# Substitutions in a minibinder against Arabidopsis ABCG3

The target is ABC transporter G family member 3 (ABCG3) from Arabidopsis thaliana.

Target sequence: IAWKDLTVTMKGKRKYSDKVVKSSNGYAFPGTMTVIMGPAKSGKSTLLRALAGRLPPSAKMYGEVFVNGSKSHMPYGSYGFVERETQLIGSLTVREFLYYSALLQLPGFLFQKRSVVEDAIQAMSLSDYANKLIGGHCYMKGLRSGERRRVSIARELVMRPHILFIDEPLYHLDSVSALLMMVTLKKLASMGCTLVFTIYQSSTEVFGLFDRICLLSNGNTLFFGETLACLQHFSNAGFPCPI

Starting binder: SPEDLQRLAEKIIELTREVFRALLLAKQGDPETALRKIEDLERKLQELEDEIGKYSPELAKRLQDEVEKLREWLEYIRKLIEFLLRE

Backbone model:
Amino acid sequence: IAWKDLTVTMKGKRKYSDKVVKSSNGYAFPGTMTVIMGPAKSGKSTLLRALAGRLPPSAKMYGEVFVNGSKSHMPYGSYGFVERETQLIGSLTVREFLYYSALLQLPGFLFQKRSVVEDAIQAMSLSDYANKLIGGHCYMKGLRSGERRRVSIARELVMRPHILFIDEPLYHLDSVSALLMMVTLKKLASMGCTLVFTIYQSSTEVFGLFDRICLLSNGNTLFFGETLACLQHFSNAGFPCPI
Amino acid sequence: SPEDLQRLAEKIIELTREVFRALLLAKQGDPETALRKIEDLERKLQELEDEIGKYSPELAKRLQDEVEKLREWLEYIRKLIEFLLRE
């Protein structure tokens, strides 16, 4: 996926004088992790949604988004989008939740749906939790935040997407859970899934796992390139990378 | 009481799982039996709501969100099964 001169405006908002994303350029290669980084209100979630074709009606996009060299909107079912907060069904086990999600979204044979569910469980390192209730209510203990986040991503994997967009995969995770998430996502990307996601900030160990970085501030792309080039870029300018 | 809250919550959990088992039954080619199961589950949900109403408003409020979620799933799955019956 690639984008060129991508500008997004929001009507009725005073922030950024109608522009939330300002002439951004970038790309993500197949099977790689491309990270959109920036502080709150930098435009990173808006850029993510623009790339996924998930902008709200109040937003207007200018510029071009290309998928595999073609100027087109991605077909439904060819990509996954993981919201920052995902509603899970606490009364189901992990396996049941993924299975019934597949039944609701995919046509096909039952054996295919079970295979997709088992693949998603294994891809997100959920095998030890597959038969546990998701839970998460005051009357039922359940999965912890890291496991819940991995389940929300696994739900999108049952559609077998080529590209997966994730809004803040590390949201509310402790440092150990965050590292596990990124290692899991890196492995997922290496198996052929293209990952594009937003991150507010990262540790040095997590930063080293990214293939490409799109650094945003106030809607402006301050840097786009490979992780190593990002470190060299800021070092050469006399400003070490704040990561 | 904490024991009553837990017992009622377990009923909500089991009803929720039965709704999804009815979805599975419909998708396996028996939407007629699945619809009858949904109708029975709707009756059981009403009975559960009536039972919850016999307790304090505080206990009922703690379960309110889960009961509403279950009702929404019941309605959604019923509509899906009815659609399958027309095909």
């Amino acid at each position: 996926i690639a984008w060129k001169d991508l500008t997004v405006t929001m009507k009725g908002k005073r922030k950024y004088s109608d522009k939330v994303v300002k002439s951004s350029n970038g790309y993500a290669f197949p099977g790689t992790m491309t990270v959109i980084m920036g502080p709150a209100k930098s435009g990173k979630s808006t850029l993510l949604r623009a790339l996924a074709g998930r902008l709200p009606p109040s937003a207007k996009m200018y510029g071009e988004v290309f998928v595999n060299g073609s100027k087109s909107h991605m077909p439904y079912g060819s990509y996954g989008f993981v919201e920052r907060e995902t509603q899970l069904i606490g009364s189901l086990t992990v396996r049941e939740f993924l299975y019934y999600s597949a039944l609701l979204q995919l046509p096909g044979f039952l054996f295919q749906k079970r295979s997709v569910v088992e693949d998603a469980i294994q891809a997100m390192s959920l095998s030890d939790y597959a038969n546990k209730l998701i839970g998460g209510h005051c009357y039922m203990k359940g999965l912890r935040s890291g496991e819940r986040r991995r389940v929300s991503i696994a739900r999108e994997l049952v559609m077998r997407p080529h590209i997966l967009f994730i809004d803040e995969p590390l949201y509310h995770l402790d440092s150990v859970s965050a590292l596990l998430m990124m290692v899991t996502l890196k492995k997922l990307a290496s198996m052929g899934c293209t990952l594009v996601f937003t991150i507010y900030q990262s540790s040095t160990e997590v930063f080293g796992l990214f293939d490409r970085i799109c650094l945003l501030s106030n809607g402006n792309t301050l840097f786009f390139g490979e992780t190593l080039a990002c470190l060299q870029h800021f070092s050469n300018a006399g400003f070490p990378c704040p990561i | 009481s904490p024991e009553d809250l837990q017992r009622l919550a377990e009923k909500i959990i089991e009803l929720t799982r039965e709704v999804f088992r009815a979805l599975l039954l419909a998708k396996q080619g028996d939407p007629e039996t699945a619809l009858r199961k949904i109708e029975d589950l709707e009756r059981k949900l009403q009975e559960l709501e009536d039972e919850i109403g016999k307790y304090s408003p505080e206990l009922a409020k703690r379960l309110q969100d889960e009961v509403e979620k279950l009702r929404e799933w019941l309605e959604y799955i019923r509509k899906l099964i009815e659609f399958l019956l027309r095909e």

All structures here, and the effects of all substitutions, are computed predictions rather than measurements.

## 1. L59E and F83R

This pair is predicted to be tolerated, with no gain, so the starting design remains the current lead. Both positions lie in binder helix 3, and neither originally holds a steady target contact. E59 adds a backbone hydrogen bond with target Y139 and binder R62 settles against target C138, while R83 stays unengaged.

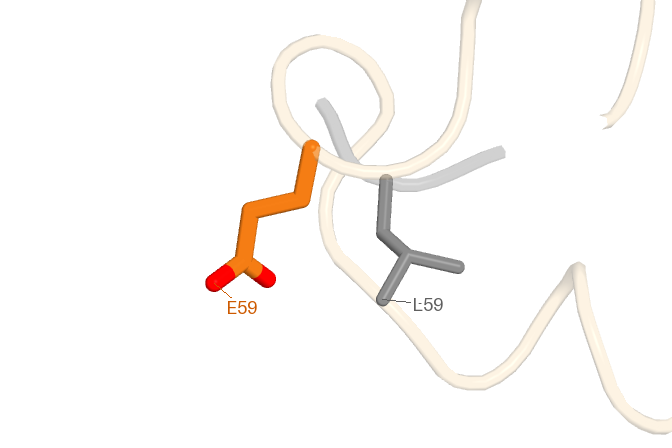
L59E, with the old side chain gray and the new one orange; target residues, otherwise blue, are too distant to appear. These views use one predicted model apiece and draw its polar contacts as dashes; the discussion ignores those that don't recur across predictions.

## 2. K27I and L80F

The mutant is predicted to bind more weakly and is dropped. In binder helix 1, K27 hydrogen-bonds to the backbone of target L103. Isoleucine still touches L103, but its side chain cannot donate that bond. In helix 3, F80 loses the marginal contact L80 has with target L104.

Binder L24 and W73 also lose contacts with target Y99 and L104, although binder K69 and Y76 gain some. The missing hydrogen bond is a plausible cause, but neither substitution is tested alone.

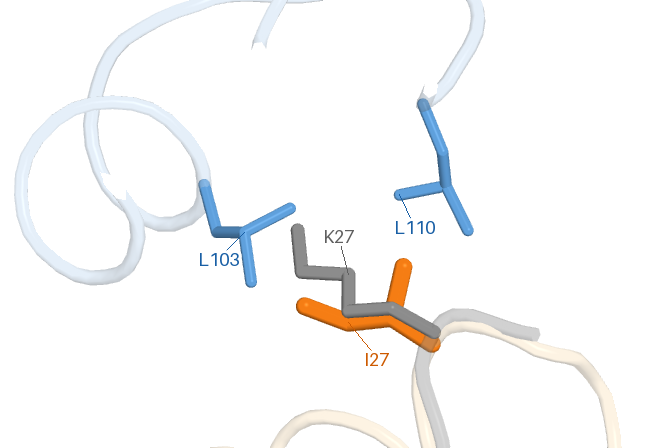
K27I beside target L103 and L110.

## 3. K27R and L59E

Predicted binding is essentially unchanged, and the current lead stays. Arginine keeps the hydrogen bond to the target L103 backbone, consistent with binder position 27 suiting a long donor. Binder E59 only grazes target Y139.

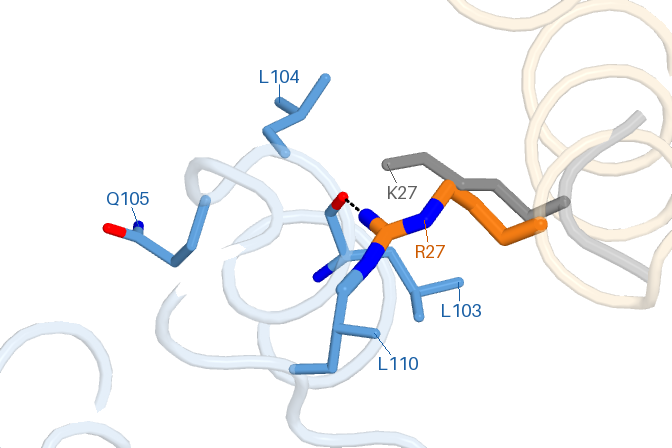
K27R with target L103, L104, Q105 and L110.

## 4. L59E and K69R

Together these are predicted to be slightly advantageous, and the mutant becomes the current lead. E59 makes a backbone hydrogen bond with target Y139, while R69, also in helix 3, has no more of a steady contact than the lysine. In binder helix 1, A9 and I12 now meet target C138, and I13 meets target H137. Closer packing on this loop may explain the small gain, though L59E brings no benefit in its earlier pairings.

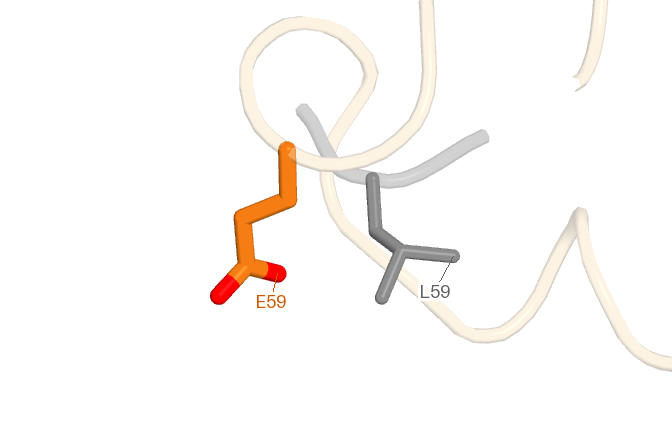
L59E, with no target residue near enough to draw.

## 5. E59R and R69K

Both changes together are predicted to be tolerated, leaving the current lead in place. R59 keeps the backbone hydrogen bond with target Y139 despite the charge reversal, suggesting that charge matters little there. Neither residue at binder position 69 steadily engages the target.

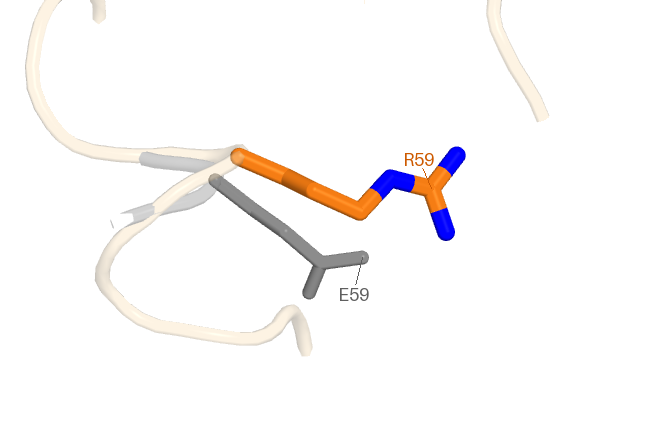
E59R, with no target residue in drawing range.

## 6. R69K and Y76L

This combination is predicted to be damaging and is not kept. Y76 in binder helix 3 brushes target L104, whereas leucine makes no steady contact, and binder R62 comes off target Y139. Since R69K is tolerated in mutant 5, suspicion falls on Y76L. The aromatic ring may cover the edge of the hydrophobic interface or support its neighbours.

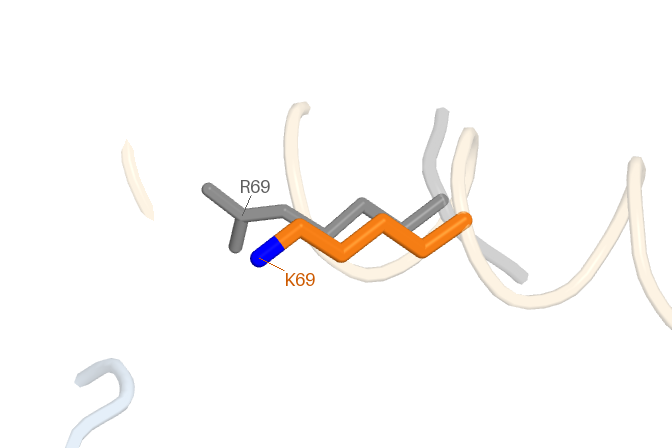
R69K, with no target residue close enough to show.

## 7. L25E and R69K

Weaker binding is predicted, so the current lead is unchanged. Neither position has a steady target contact before or after. Contacts with target C138 and Y139 are reshuffled, but do not clearly explain the loss. Putting a charge in place of leucine in helix 1 might disturb the binder's own packing.

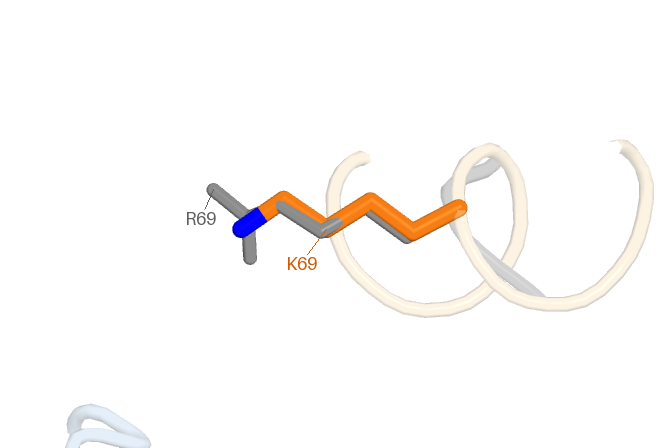
R69K, without any target residue nearby to draw.

## 8. R21E and R69K

This mutant is predicted to bind more weakly and is set aside. Position 21 in binder helix 1 only skims target Y100 as either residue, while binder A9 and I12 lose target C138. One possible explanation is electrostatic: the new glutamate sits a turn from binder R17, which pairs with target E96, so negative charge may be unwelcome here.

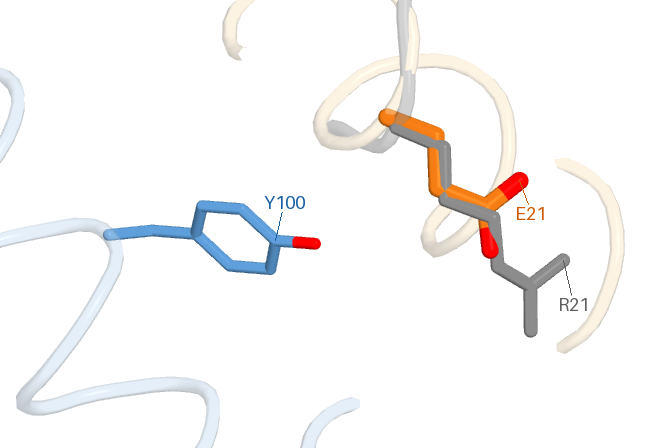
R21E next to target Y100.

## 9. V19L, T33E, E59R, R69K and F83E

The set is predicted to be slightly damaging and is not carried forward. Binder positions 19 (helix 1), 33 (helix 2), 69 and 83 make no steady target contacts, and R59 retains the backbone hydrogen bond with target Y139. Binder I12, I13 and R62 lose packing along target H137 to Y139, while binder A9 gains target M140. A looser fit on that loop could account for the dip, but no single substitution can be blamed.

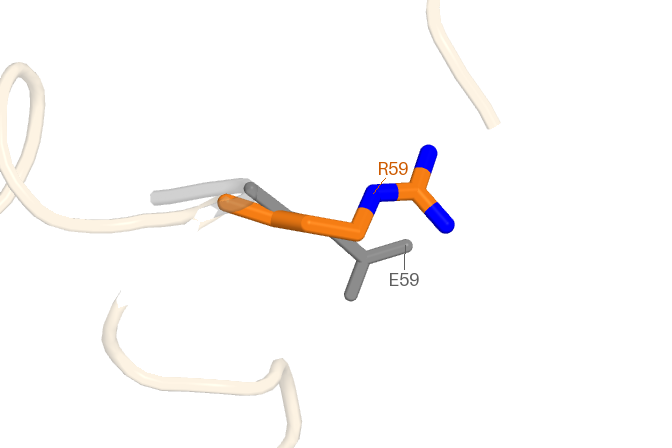
E59R, with the target too distant to appear.

## 10. V19L, E58L, E59R, R62Y and L74I

This mutant is predicted to bind more tightly and becomes the current lead, with all five substitutions. In binder helix 3, R62 hydrogen-bonds to the target G136 backbone and rests on target Y139. Tyrosine gives up that bond but lies across target H137, C138 and Y139.

Binder R59 now only grazes Y139, while binder Q6 and A9 pack against it, Q6 also bonding to its backbone. The helix 1 contacts gained in mutant 4 disappear, and binder L19, L58 and I74 have no steady target partner. Trading a charge for a ring beside this partly aromatic loop is an appealing explanation, though R62Y is not isolated.

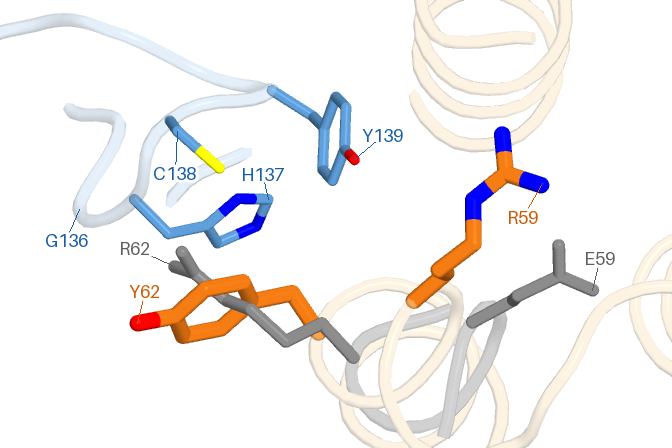
R62Y and E59R with target G136, H137, C138 and Y139.

## 11. F20I

This single substitution is predicted to be severely damaging and is discarded. In binder helix 1, F20 nestles among target I89, L92 and Y100. With isoleucine, the binder cannot be placed reliably, so there are no new contacts to interpret. A shorter, branched side chain probably cannot span this patch as the flat ring does, even though it is hydrophobic.

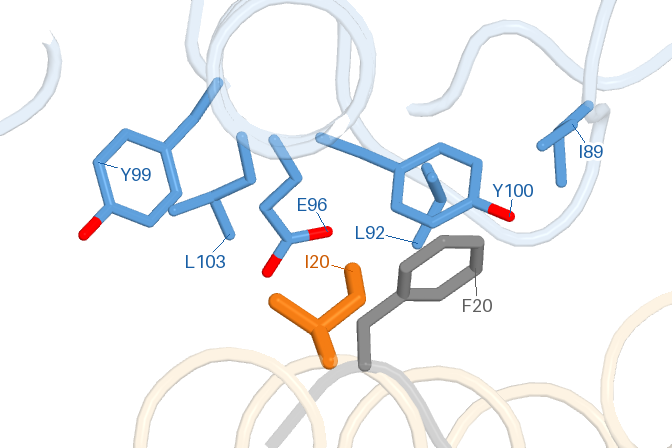
F20I among target I89, L92, E96, Y99, Y100 and L103.

## 12. L45I, Q46E and R69K

The trio is predicted to be tolerated but does not displace the current lead. Binder positions 45 and 46 in helix 2, like 69, lack steady target contacts throughout. The hydrogen bond from binder K27 to target L103 disappears without evident cost, which cautions against blaming mutant 2 on that bond alone.

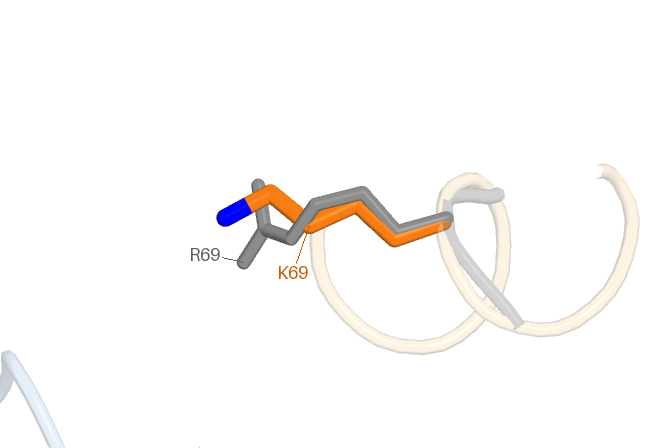
R69K, with no target residue within drawing distance.

## 13. Y62L and I74L

Tighter binding is predicted, making this the current lead. Binder L62 keeps the contacts with target H137 and Y139 but gives up C138. I74L restores the original leucine, still without a steady target contact.

The contacts alone do not explain the gain. Leucine may fit the loop more comfortably, or L74 may favor the binder's helix more than the β-branched isoleucine does. Either way, position 62 does not appear to need a ring.

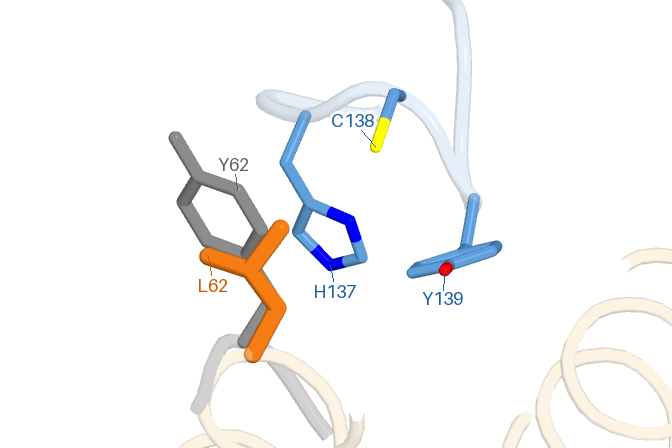
Y62L against target H137, C138 and Y139.

## 14. T16V

The mutant is predicted to bind far more weakly, and threonine is retained. T16 in binder helix 1 sits against target S91 and L92, whereas valine leaves no trustworthy model of the complex. The two side chains are similar in size and shape, with a methyl replacing the hydroxyl. That hydroxyl therefore seems important, perhaps for the polar surroundings of target S91, although no hydrogen bond to the target is seen.

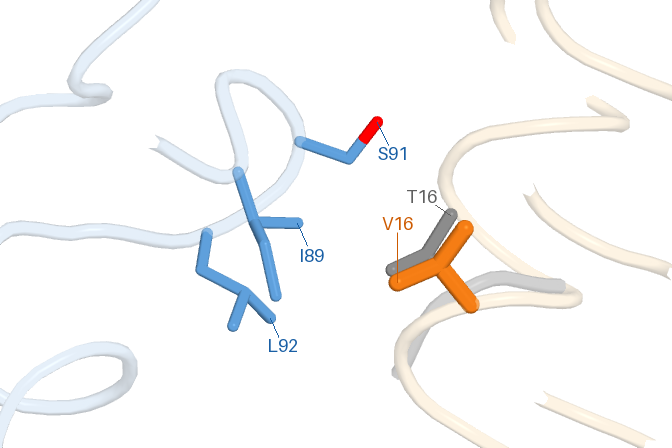
T16V beside target I89, S91 and L92.

## The best design and what the target favors

Mutant 13 is the best overall. It carries V19L, E58L, L59R, R62L and K69R relative to the start and is predicted to bind far more tightly, with moderate confidence in its modelled interface.

Final binder: SPEDLQRLAEKIIELTRELFRALLLAKQGDPETALRKIEDLERKLQELEDEIGKYSPLRAKLLQDEVERLREWLEYIRKLIEFLLRE

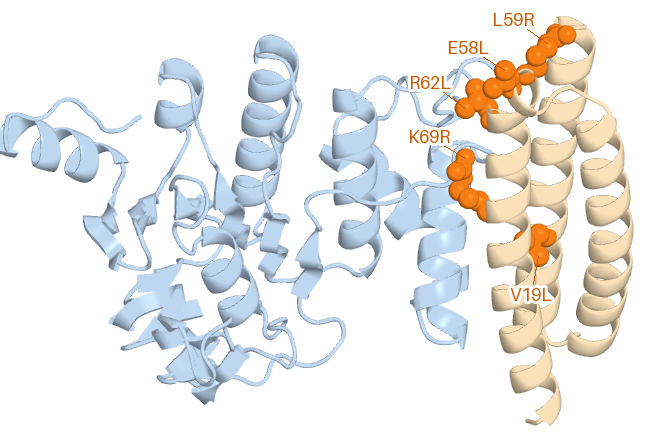
The final complex, with the target pale blue, the binder pale orange and side chains that differ from the start as orange spheres.

The predictions most clearly favor keeping two residues of binder helix 1: the small, polar T16 against target S91 and L92, and the aromatic F20 against target I89, L92 and Y100. Around them, binder R17 forms a salt bridge with target E96, and binder L23, L24 and W73 cover hydrophobic surface including target L103 and L104, although these four are never varied. Lysine or arginine suits binder position 27.

At the target loop from H137 to M140, the best designs have an uncharged packing residue at binder position 62, with leucine in the final one. Binder L5, A9, I12, I13 and L63 add nonpolar contacts there, and Q6 and E66 supply hydrogen bonds. Binder position 59 accepts either charge.

The predictions argue strongly against F20I and T16V, conservative as they look. Less certainly, because each comes with another change, they also disfavor glutamate at binder positions 21 and 25, leucine at 76, and K27I combined with L80F.